The target is the biotin carboxyl carrier protein of acetyl-CoA carboxylase from Lactobacillaceae.

Target sequence: MQAETLEKIMQAFEDGDTREFELNDGDFHLYLSKNKHVRPKETKVSEAPTMPAAMPTQPAAQSAQPTTHSIMAPLVGTVYLQPKLGAKPYVQVGDQVKVGQVVCVIEAMKMMTEVKSKINGTVKQIAVEDEQLVEVDQPLFEIEPA

Starting antibody Fv, with heavy (HC) and light (LC) chains each numbered sequentially: VH: QVQLQQSGAELVKPGASVKLSCKASGYSSARYSNYWVKQRPGQGLEWIGEIIVFLDTTNFNEKFKSKATLTVDKSSSTAYMQLSSLTSEDSAVYYCTRLEKVFYWGQGTLVTVSA VL: DIQMTQSPASLSVSVGETVTITCRASENINKYLAWYQQKQGKSPQLLVYAASNLADGVPSRFSGSGSGTQYSLKINSLQSEDFGSYYCQHYKGDTTTFGGGTKLEIK

A model of the two together, with the target as the first chain:
């Protein structure tokens, strides 16, 4: 990296309202912060960026996998995969599901929210356990479209 | 942590009906089922039926379908069982139970059917 | 309905002995099985749920095991307070059934 470019970056950072800036350019790493406390656990993995992700052809290739649709948690709460303990679950891996079909419920503040499939397809994976606490946008199910 | 308090003993005549209650306290889950269980003197435990409260769905032991009616008042957290057309064979202790993560049991209600 | 066959119906044993009670389900109940102890004149008390999990406050001399259609309750080093009746219960699906019970008596 040229010294002029670095100076411009530092000047722009100093003049602007940006509070953190991080740059990785080959072996060069730059981190700038105006925060009172430096970010304590940025897990910049030195091995992560050298991924063979330059390998556009993976054997389990992402684009060769069936397109899956993740059903995400719409709210934080406790997920229930069955209407009572011991009952048949709403869905199991391998089941066909239709648009609007209830796949689980989430309890928050004593209120039950039905989670429904937005597509027709086959349940490929259930990523949560009964009575598990989940967060907003946590993956719950993987559905292979029909 | 769930406590179930059942109504007091009943002495009733043949042919009458009786309504038993079971009030829950200390519960933490909206997903639960209320069961009812019969035990005649010196005999084993017999499942009568249940309400799955979230679904408002009942399941019965076929033997009791015409004998028992199950309801729940969600606002008071109280389950009810009405027993109809009582005979001496209905003389028993009746337990309520609640399934959340584990089973909780009430103390039982003695029903005595006597002319 | 799923039938539960509990054995033995009664047992006469001494304090300090080890006891095993069995339940067989007419079909796979996927470990949806509970064990209860009932002392005379009292309500049943949960001992084991999900086939092998001890309920809170239950002494470690009790243990549950099994899968599929075959389940057992074991009581090691039997104590005087352990005499009474024992029941298994399945809770798979839309019904539940109790076993016929086992009366555990002092020899």
């Amino acid at each position: 990296m040229q010294a002029e470019t670095l100076e411009k970056i530092m000047q722009a950072f100093e003049d602007g309202d940006t509070r953190e800036f991080e740059l990785n350019d080959g072996d060069f790493h730059l981190y700038l912060s105006k925060n009172k406390h430096v970010r304590p656990k940025e897990t910049k993995v030195s091995e992560a960026p050298t991924m063979p992700a330059a390998m556009p052809t993976q054997p389990a290739a992402q684009s060769a996998q069936p397109t899956t649709h993740s059903i995400m948690a719409p709210l934080v709460g406790t997920v229930y995969l069955q209407p009572k303990l011991g009952a048949k679950p709403y869905v199991q891996v391998g089941d066909q599901v239709k648009v609007g079909q209830v796949v689980c419920v989430i309890e928050a503040m004593k209120m039950m929210t039905e989670v429904k499939s937005k597509i027709n397809g086959t349940v490929k994976q259930i990523a949560v356990e009964d009575e598990q606490l989940v967060e907003v946008d946590q993956p719950l199910f993987e559905i292979e479209p029909a | 942590q769930v406590q179930l308090q059942q109504s007091g003993a009943e002495l009733v005549k043949p042919g009458a009906s009786v309504k038993l209650s079971c009030k829950a306290s200390g519960y933490s889950s909206a997903r639960y089922s209320n069961y009812w269980v019969k035990q005649r003197p010196g005999q084993g435990l017999e499942w009568i039926g249940e309400i799955i409260v979230f679904l408002d769905t009942t399941n019965f032991n076929e033997k009791f379908k015409s004998k028992a009616t199950l309801t729940v008042d969600k606002s008071s957290s109280t389950a009810y069982m009405q027993l109809s057309s009582l005979t001496s064979e209905d003389s028993a202790v009746y337990y309520c139970t609640r399934l959340e993560k584990v089973f909780y049991w009430g103390q039982g209600t003695l029903v005595t059917v006597s002319a | 309905d799923i039938q539960m066959t509990q054995s033995p119906a009664s047992l006469s044993v001494s304090v300090g002995e080890t006891v095993t009670i069995t339940c067989r389900a007419s079909e796979n109940i996927n470990k949806y099985l509970a064990w209860y102890q009932q002392k005379q004149g009292k309500s049943p008390q949960l001992l084991v749920y999900a086939a092998s999990n001890l309920a809170d406050g239950v002494p470690s001399r009790f243990s549950g095991s099994g899968s599929g259609t075959q389940y057992s309750l074991k009581i090691n080093s039997l104590q005087s307070e352990d005499f009474g009746s024992y029941y298994c219960q399945h809770y798979k699906g839309d019904t539940t059934t109790f076993g016929g019970g086992t009366k555990l008596e002092i020899k």

All structures and binding outcomes here are computed predictions, not measurements.

## Round 1: HC 99, LC 91

Mutating HC leucine 99 to glutamine and LC tyrosine 91 to phenylalanine is predicted to impair binding severely. In the starting design, HC Leu99 rests against target Leu85, while LC Tyr91 grazes target Leu85 and Gly86. A polar amide may suit this hydrophobic contact poorly, or the tyrosine hydroxyl may matter, but the variant has no reliable pose to inspect. The starting design remains the parent sequence.

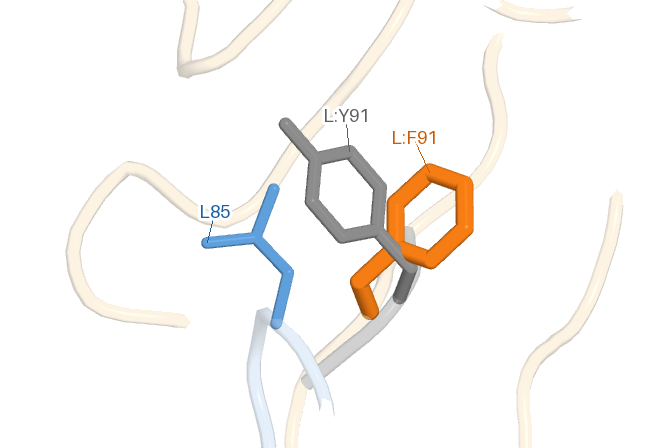
LC tyrosine 91 to phenylalanine near target Leu85, overlaid on the parent pose, with the old side chain gray, the new orange and the target blue. Dashes in these pictures mark polar contacts in a single prediction; a bond that most other predictions lack is treated as absent in the text.

## Round 2: HC 28 and 55, LC 91

With HC serine 28 to tyrosine, HC leucine 55 to isoleucine and LC tyrosine 91 to phenylalanine, predicted binding is far weaker. In the parent sequence, the HC Ser28 backbone hydrogen-bonds to target Lys110 and HC Leu55 lies against target Pro83. The new contacts are uncertain. LC Phe91 recurs from round 1, making it a suspect without isolating it. Nothing is kept.

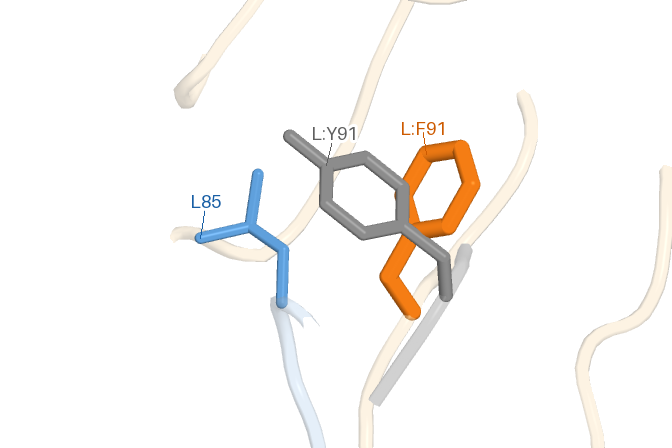
LC tyrosine 91 to phenylalanine beside target Leu85, on the parent pose.

## Round 3: HC 28 and 31, LC 92

The mutations are HC serine 28 to threonine, HC arginine 31 to tyrosine and LC lysine 92 to phenylalanine. Computed binding goes up, and all three enter the parent sequence.

HC Tyr31 gives up arginine's salt bridges to target Asp130 and Glu131 but keeps its packing against Tyr80, Pro83 and Lys84 and its bond to the Gln82 backbone. It also reaches target Met112 and adds hydrogen bonds to the Gln82 side chain and the Lys84 and Leu85 backbone. A ring tipped with a hydroxyl plausibly suits a loop offering both nonpolar surface and exposed backbone, though the credit cannot be separated.

HC Thr28 loses the bond to target Lys110, and LC Phe92 stays peripheral. Nearby, HC Ser29 switches its hydrogen bond from target Tyr80 to Glu107, HC Phe54 gains target Pro83, and HC Tyr35 releases target Lys84.

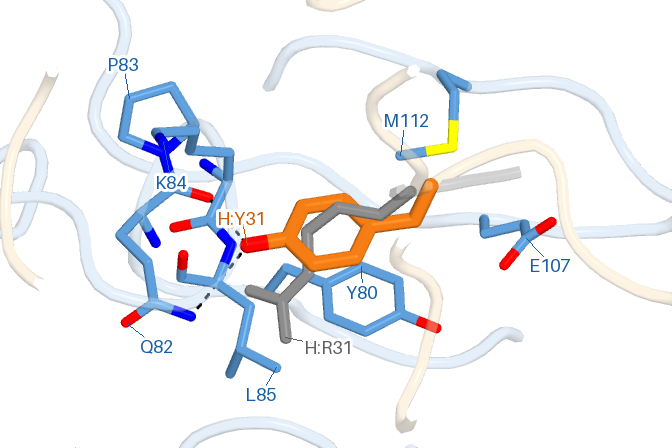
HC arginine 31 to tyrosine among target Tyr80, Gln82, Pro83, Lys84, Leu85 and Met112.

## Round 4: HC 27 and 100, LC 91

Together, HC tyrosine 27 to threonine, HC glutamate 100 to aspartate and LC tyrosine 91 to valine are predicted to be strongly deleterious. HC Tyr27 holds target Lys110 through packing and a backbone hydrogen bond, while the other two positions skim target Leu85. Every replacement is smaller and may leave the binding loops less supported, although no dependable structure shows this. The parent sequence stands.

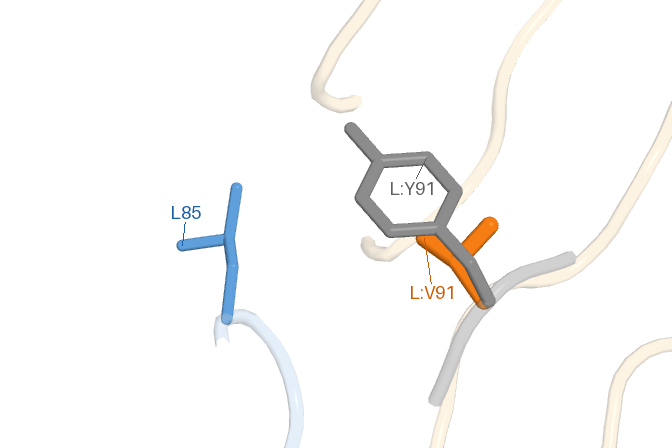
LC tyrosine 91 to valine near target Leu85, on the parent pose.

## Round 5: LC 32 and 91

For LC tyrosine 32 to serine with LC tyrosine 91 to glutamate, the predicted effect is sharply negative, and both are dropped. LC Tyr32 covers target Leu85 and Gly86, with LC Tyr91 at their edge. The variant cannot be placed confidently, but removing both rings and adding a charge near a leucine is plausibly costly.

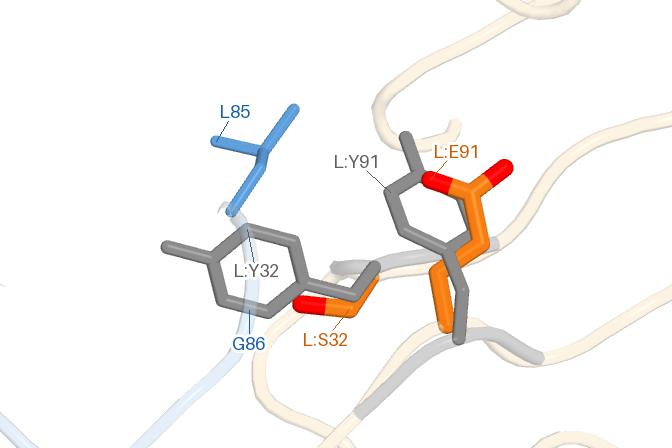
LC tyrosine 32 to serine and tyrosine 91 to glutamate by target Leu85 and Gly86, on the parent pose.

## Round 6: HC 31 and 33

Changing HC tyrosine 31 to methionine and HC serine 33 to glutamine weakens predicted binding, so neither is kept. Methionine still meets target Tyr80 and Pro83 but loses Lys84, Met112 and all of tyrosine's hydrogen bonds. HC Gln33 reaches further than serine, contacting target Lys84 and bonding to the Leu85 backbone, which apparently does not compensate.

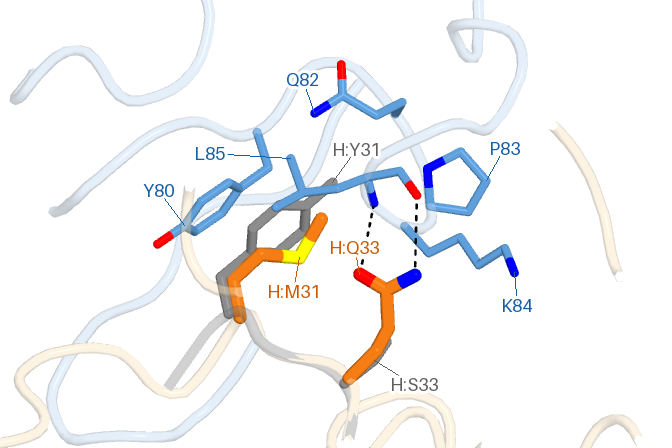
HC tyrosine 31 to methionine and serine 33 to glutamine, with target Tyr80 and Gln82 through Leu85.

## Round 7: HC 27 and 30, LC 32

This round combines HC tyrosine 27 to tryptophan, HC alanine 30 to phenylalanine and LC tyrosine 32 to leucine. Computed binding goes down. HC Trp27 stays against target Lys110 without the backbone hydrogen bond, HC Phe30 loses alanine's contact with target Met112, and LC Leu32 keeps target Gly86 but not Leu85. Extra bulk may displace the HC loop, since HC Tyr31 also loses its bond to the target Lys84 backbone. The parent sequence is unchanged.

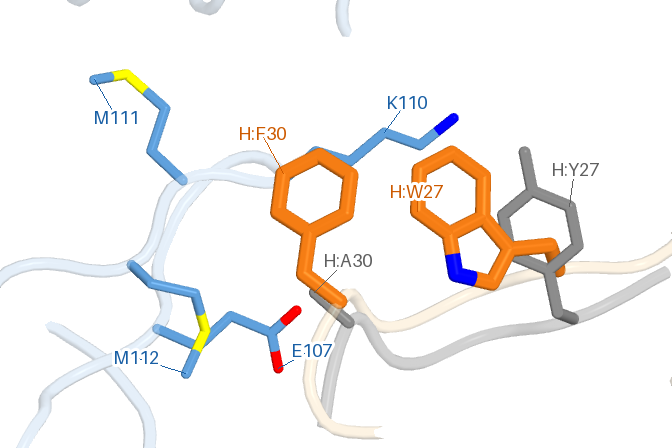
HC alanine 30 to phenylalanine and tyrosine 27 to tryptophan, with target Glu107, Lys110, Met111 and Met112.

## Round 8: HC 27 and 29

Pairing HC tyrosine 27 to tryptophan with HC serine 29 to arginine is predicted to impair binding greatly, and both are discarded. HC Ser29 hydrogen-bonds to target Glu107. Arginine could in principle pair with that acid, but may be too long here, especially alongside a larger ring near target Lys110. No trustworthy pose is available to check this.

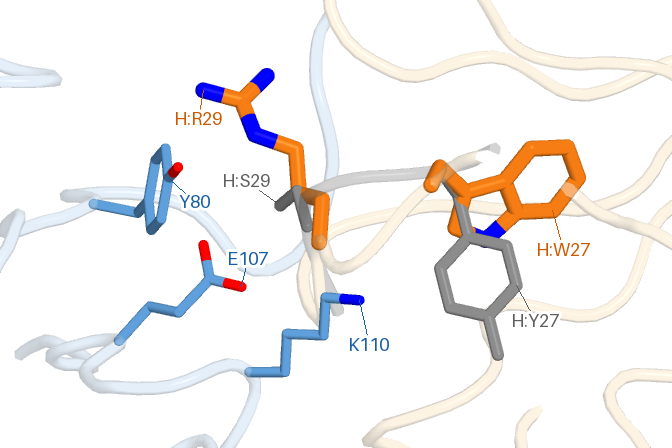
HC serine 29 to arginine and tyrosine 27 to tryptophan near target Tyr80, Glu107 and Lys110, on the parent pose.

## Round 9: HC 28, 29 and 55

After HC threonine 28 to serine, HC serine 29 to glycine and HC leucine 55 to glutamate, predicted binding is weaker. HC Glu55 trades packing against target Pro83 for a hydrogen bond to target Tyr90. HC Ser28 makes no lasting contact, and HC Gly29 loses the bond to target Glu107 and may loosen its loop. The set is not adopted.

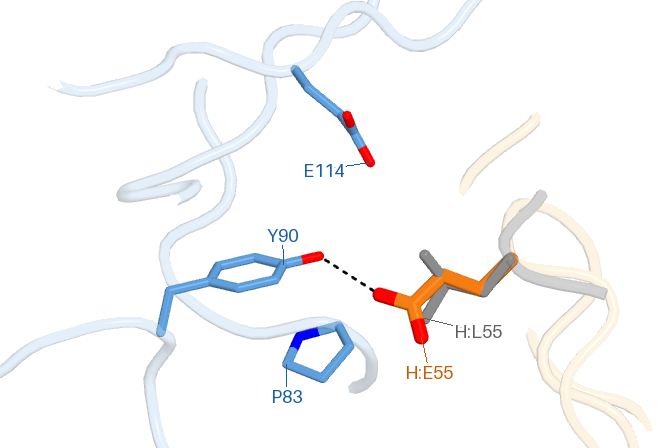
HC leucine 55 to glutamate, with target Pro83, Tyr90 and Glu114.

## Round 10: HC 29 and 52, LC 92

HC serine 29 to aspartate, HC isoleucine 52 to valine and LC phenylalanine 92 to isoleucine have a strongly negative predicted effect and are set aside. With the pose unresolved, the reasons are inferred: aspartate may repel target Glu107, serine's partner, and valine offers less surface to target Lys84. LC Phe92 has only a glancing contact with target Gly86 to lose.

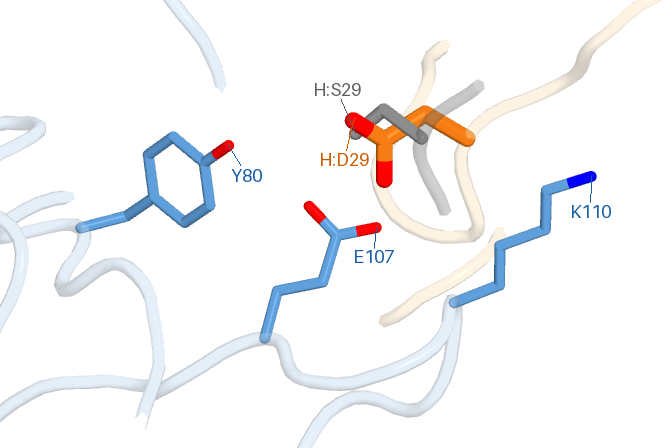
HC serine 29 to aspartate near target Tyr80, Glu107 and Lys110, on the parent pose.

## Round 11: HC 52 and 55

Swapping HC isoleucine 52 to leucine and HC leucine 55 to isoleucine is predicted to be deleterious. HC Leu52 still lies against target Lys84, but HC Ile55 leaves target Pro83 and merely brushes Glu114. Altered branching appears to cost a contact without supplying a replacement. The parent sequence is retained.

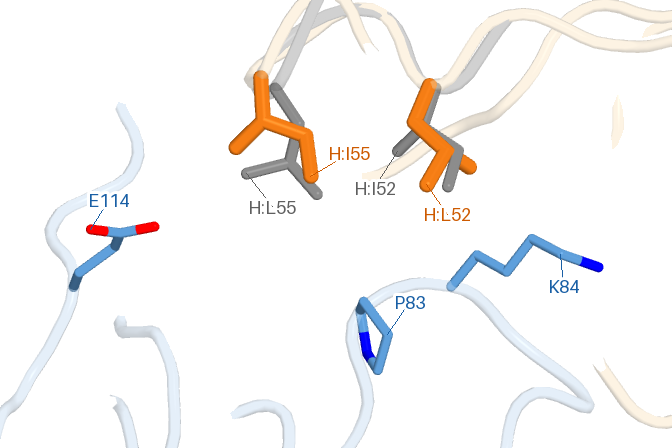
HC isoleucine 52 to leucine and leucine 55 to isoleucine, with target Pro83, Lys84 and Glu114.

## Round 12: HC 55, LC 32

HC leucine 55 to glutamate with LC tyrosine 32 to lysine is predicted to improve binding, and both are carried forward. HC Glu55 again bonds to target Tyr90, whose hydroxyl suits a carboxylate, while HC Ile52 picks up target Pro83. LC Lys32 keeps target Gly86 but not Leu85. HC Tyr31 gains packing against target Gln82 and Val105 and loses its Leu85 backbone bond. In hindsight, round 9's decline may stem from HC 28 and 29, although LC Lys32 could account for the gain here.

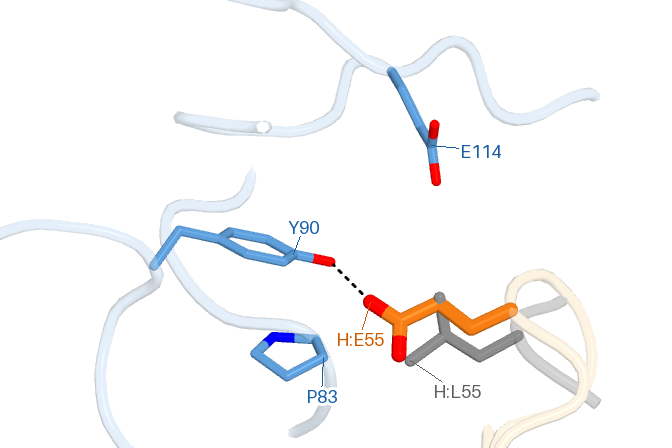
HC leucine 55 to glutamate beside target Pro83, Tyr90 and Glu114.

## Round 13: HC 54 and 100

With HC phenylalanine 54 to methionine and HC glutamate 100 to methionine, computed binding goes down steeply, and neither is retained. HC Phe54 spans a hydrophobic patch of target Pro83, Val105 and Met112, which a flexible chain may cover less well. HC Glu100 hardly meets the target but could support its own loop. The variant's pose is too uncertain to distinguish these explanations.

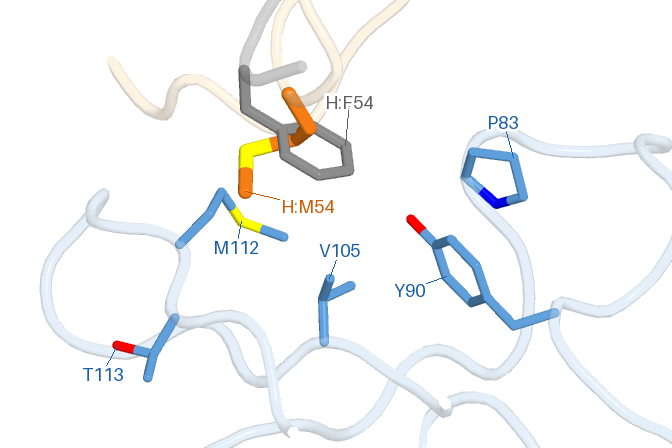
HC phenylalanine 54 to methionine near target Pro83, Val105 and Met112, on the parent pose.

## Round 14: HC 27 and 58, LC 92

The mutations are HC tyrosine 27 to phenylalanine, HC threonine 58 to leucine and LC phenylalanine 92 to tyrosine. Predicted binding is stronger, and this becomes the parent sequence. LC Tyr92 settles against target Lys88, whereas phenylalanine only grazes Gly86. HC 27 loses an already faint touch on target Lys110, HC 58 has no steady contact either way, and HC Tyr31 releases target Val105. The Lys88 contact is a plausible but unisolated cause.

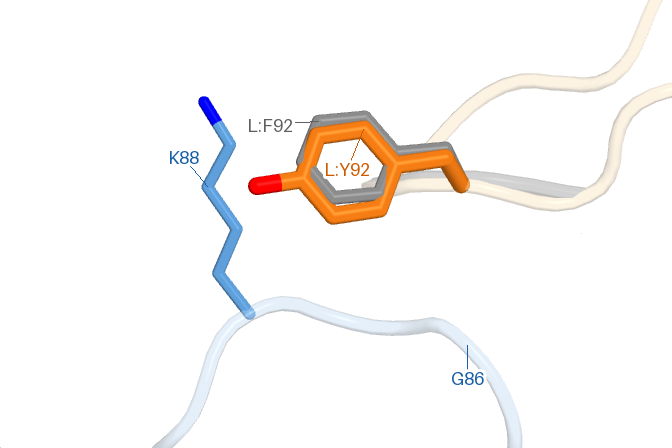
LC phenylalanine 92 to tyrosine, with target Gly86 and Lys88.

## Round 15: HC 31 and 50, LC 91

Combining HC tyrosine 31 to serine, HC glutamate 50 to lysine and LC tyrosine 91 to phenylalanine makes predicted binding much weaker, so the parent sequence stays. No credible pose emerges. Serine probably cannot fill tyrosine's place along target Tyr80 to Lys84, and lysine puts a like charge where HC Glu50 forms a salt bridge with target Lys84. LC Tyr91, by now seated against target Leu85 and Gly86, also loses its hydroxyl.

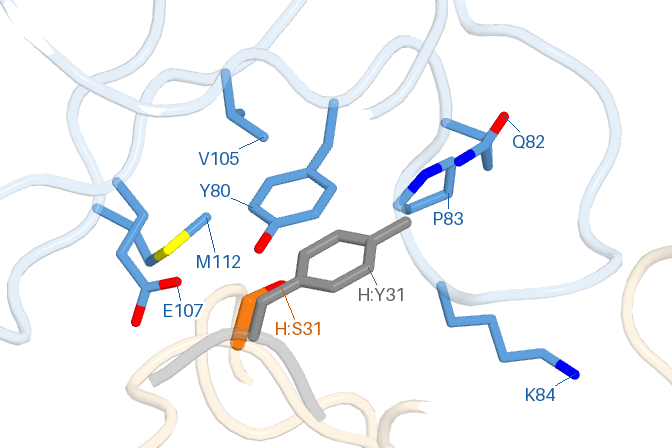
HC tyrosine 31 to serine near target Tyr80, Gln82, Pro83, Lys84 and Met112, on the parent pose.

## What the target asks of a binder

The best design, from round 14, has far stronger predicted binding than the start: VH: QVQLQQSGAELVKPGASVKLSCKASGFTSAYYSNYWVKQRPGQGLEWIGEIIVFEDTLNFNEKFKSKATLTVDKSSSTAYMQLSSLTSEDSAVYYCTRLEKVFYWGQGTLVTVSA VL: DIQMTQSPASLSVSVGETVTITCRASENINKKLAWYQQKQGKSPQLLVYAASNLADGVPSRFSGSGSGTQYSLKINSLQSEDFGSYYCQHYYGDTTTFGGGTKLEIK

It carries HC Phe27, Thr28, Tyr31, Glu55 and Leu58, with LC Lys32 and Tyr92.

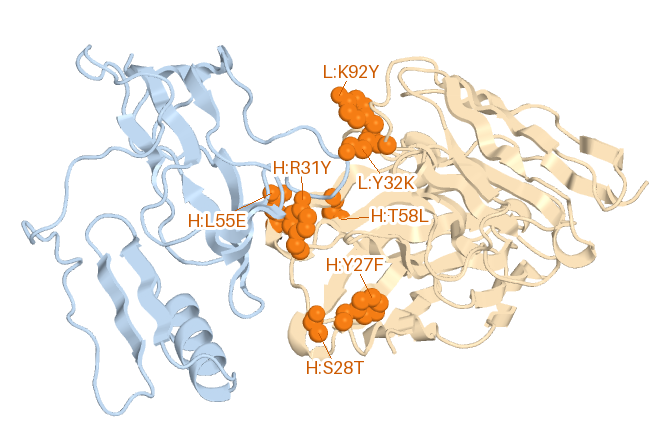
The final complex, with the target pale blue, the binder pale orange and side chains that differ from the start as orange spheres.

The predictions favor a binder that grips the target from Tyr80 to Tyr90. HC Tyr31 supplies a hydrogen-bonding ring, acidic HC Glu50 pairs with target Lys84, and the LC Gly93 backbone bonds to target Lys84 and Gly86. Nonpolar side chains surround these contacts: HC Ile52 at target Pro83 and Lys84, HC Phe54 at target Pro83, Val105 and Met112, and HC Leu99 at target Leu85.

At the edges, they favor small HC Ser29 and Ala30 by target Glu107, a hydrogen-bond acceptor at HC 55 for target Tyr90 together with lysine at LC 32, and tyrosine at LC 92 for target Lys88.

They disfavor replacing HC Ser29, Tyr31 or Phe54, enlarging HC Ala30, and reversing the charge at HC 50. Every variant lacking LC Tyr91 also has far weaker predicted binding. Because mutations always come in groups, each of these single-position preferences remains an inference.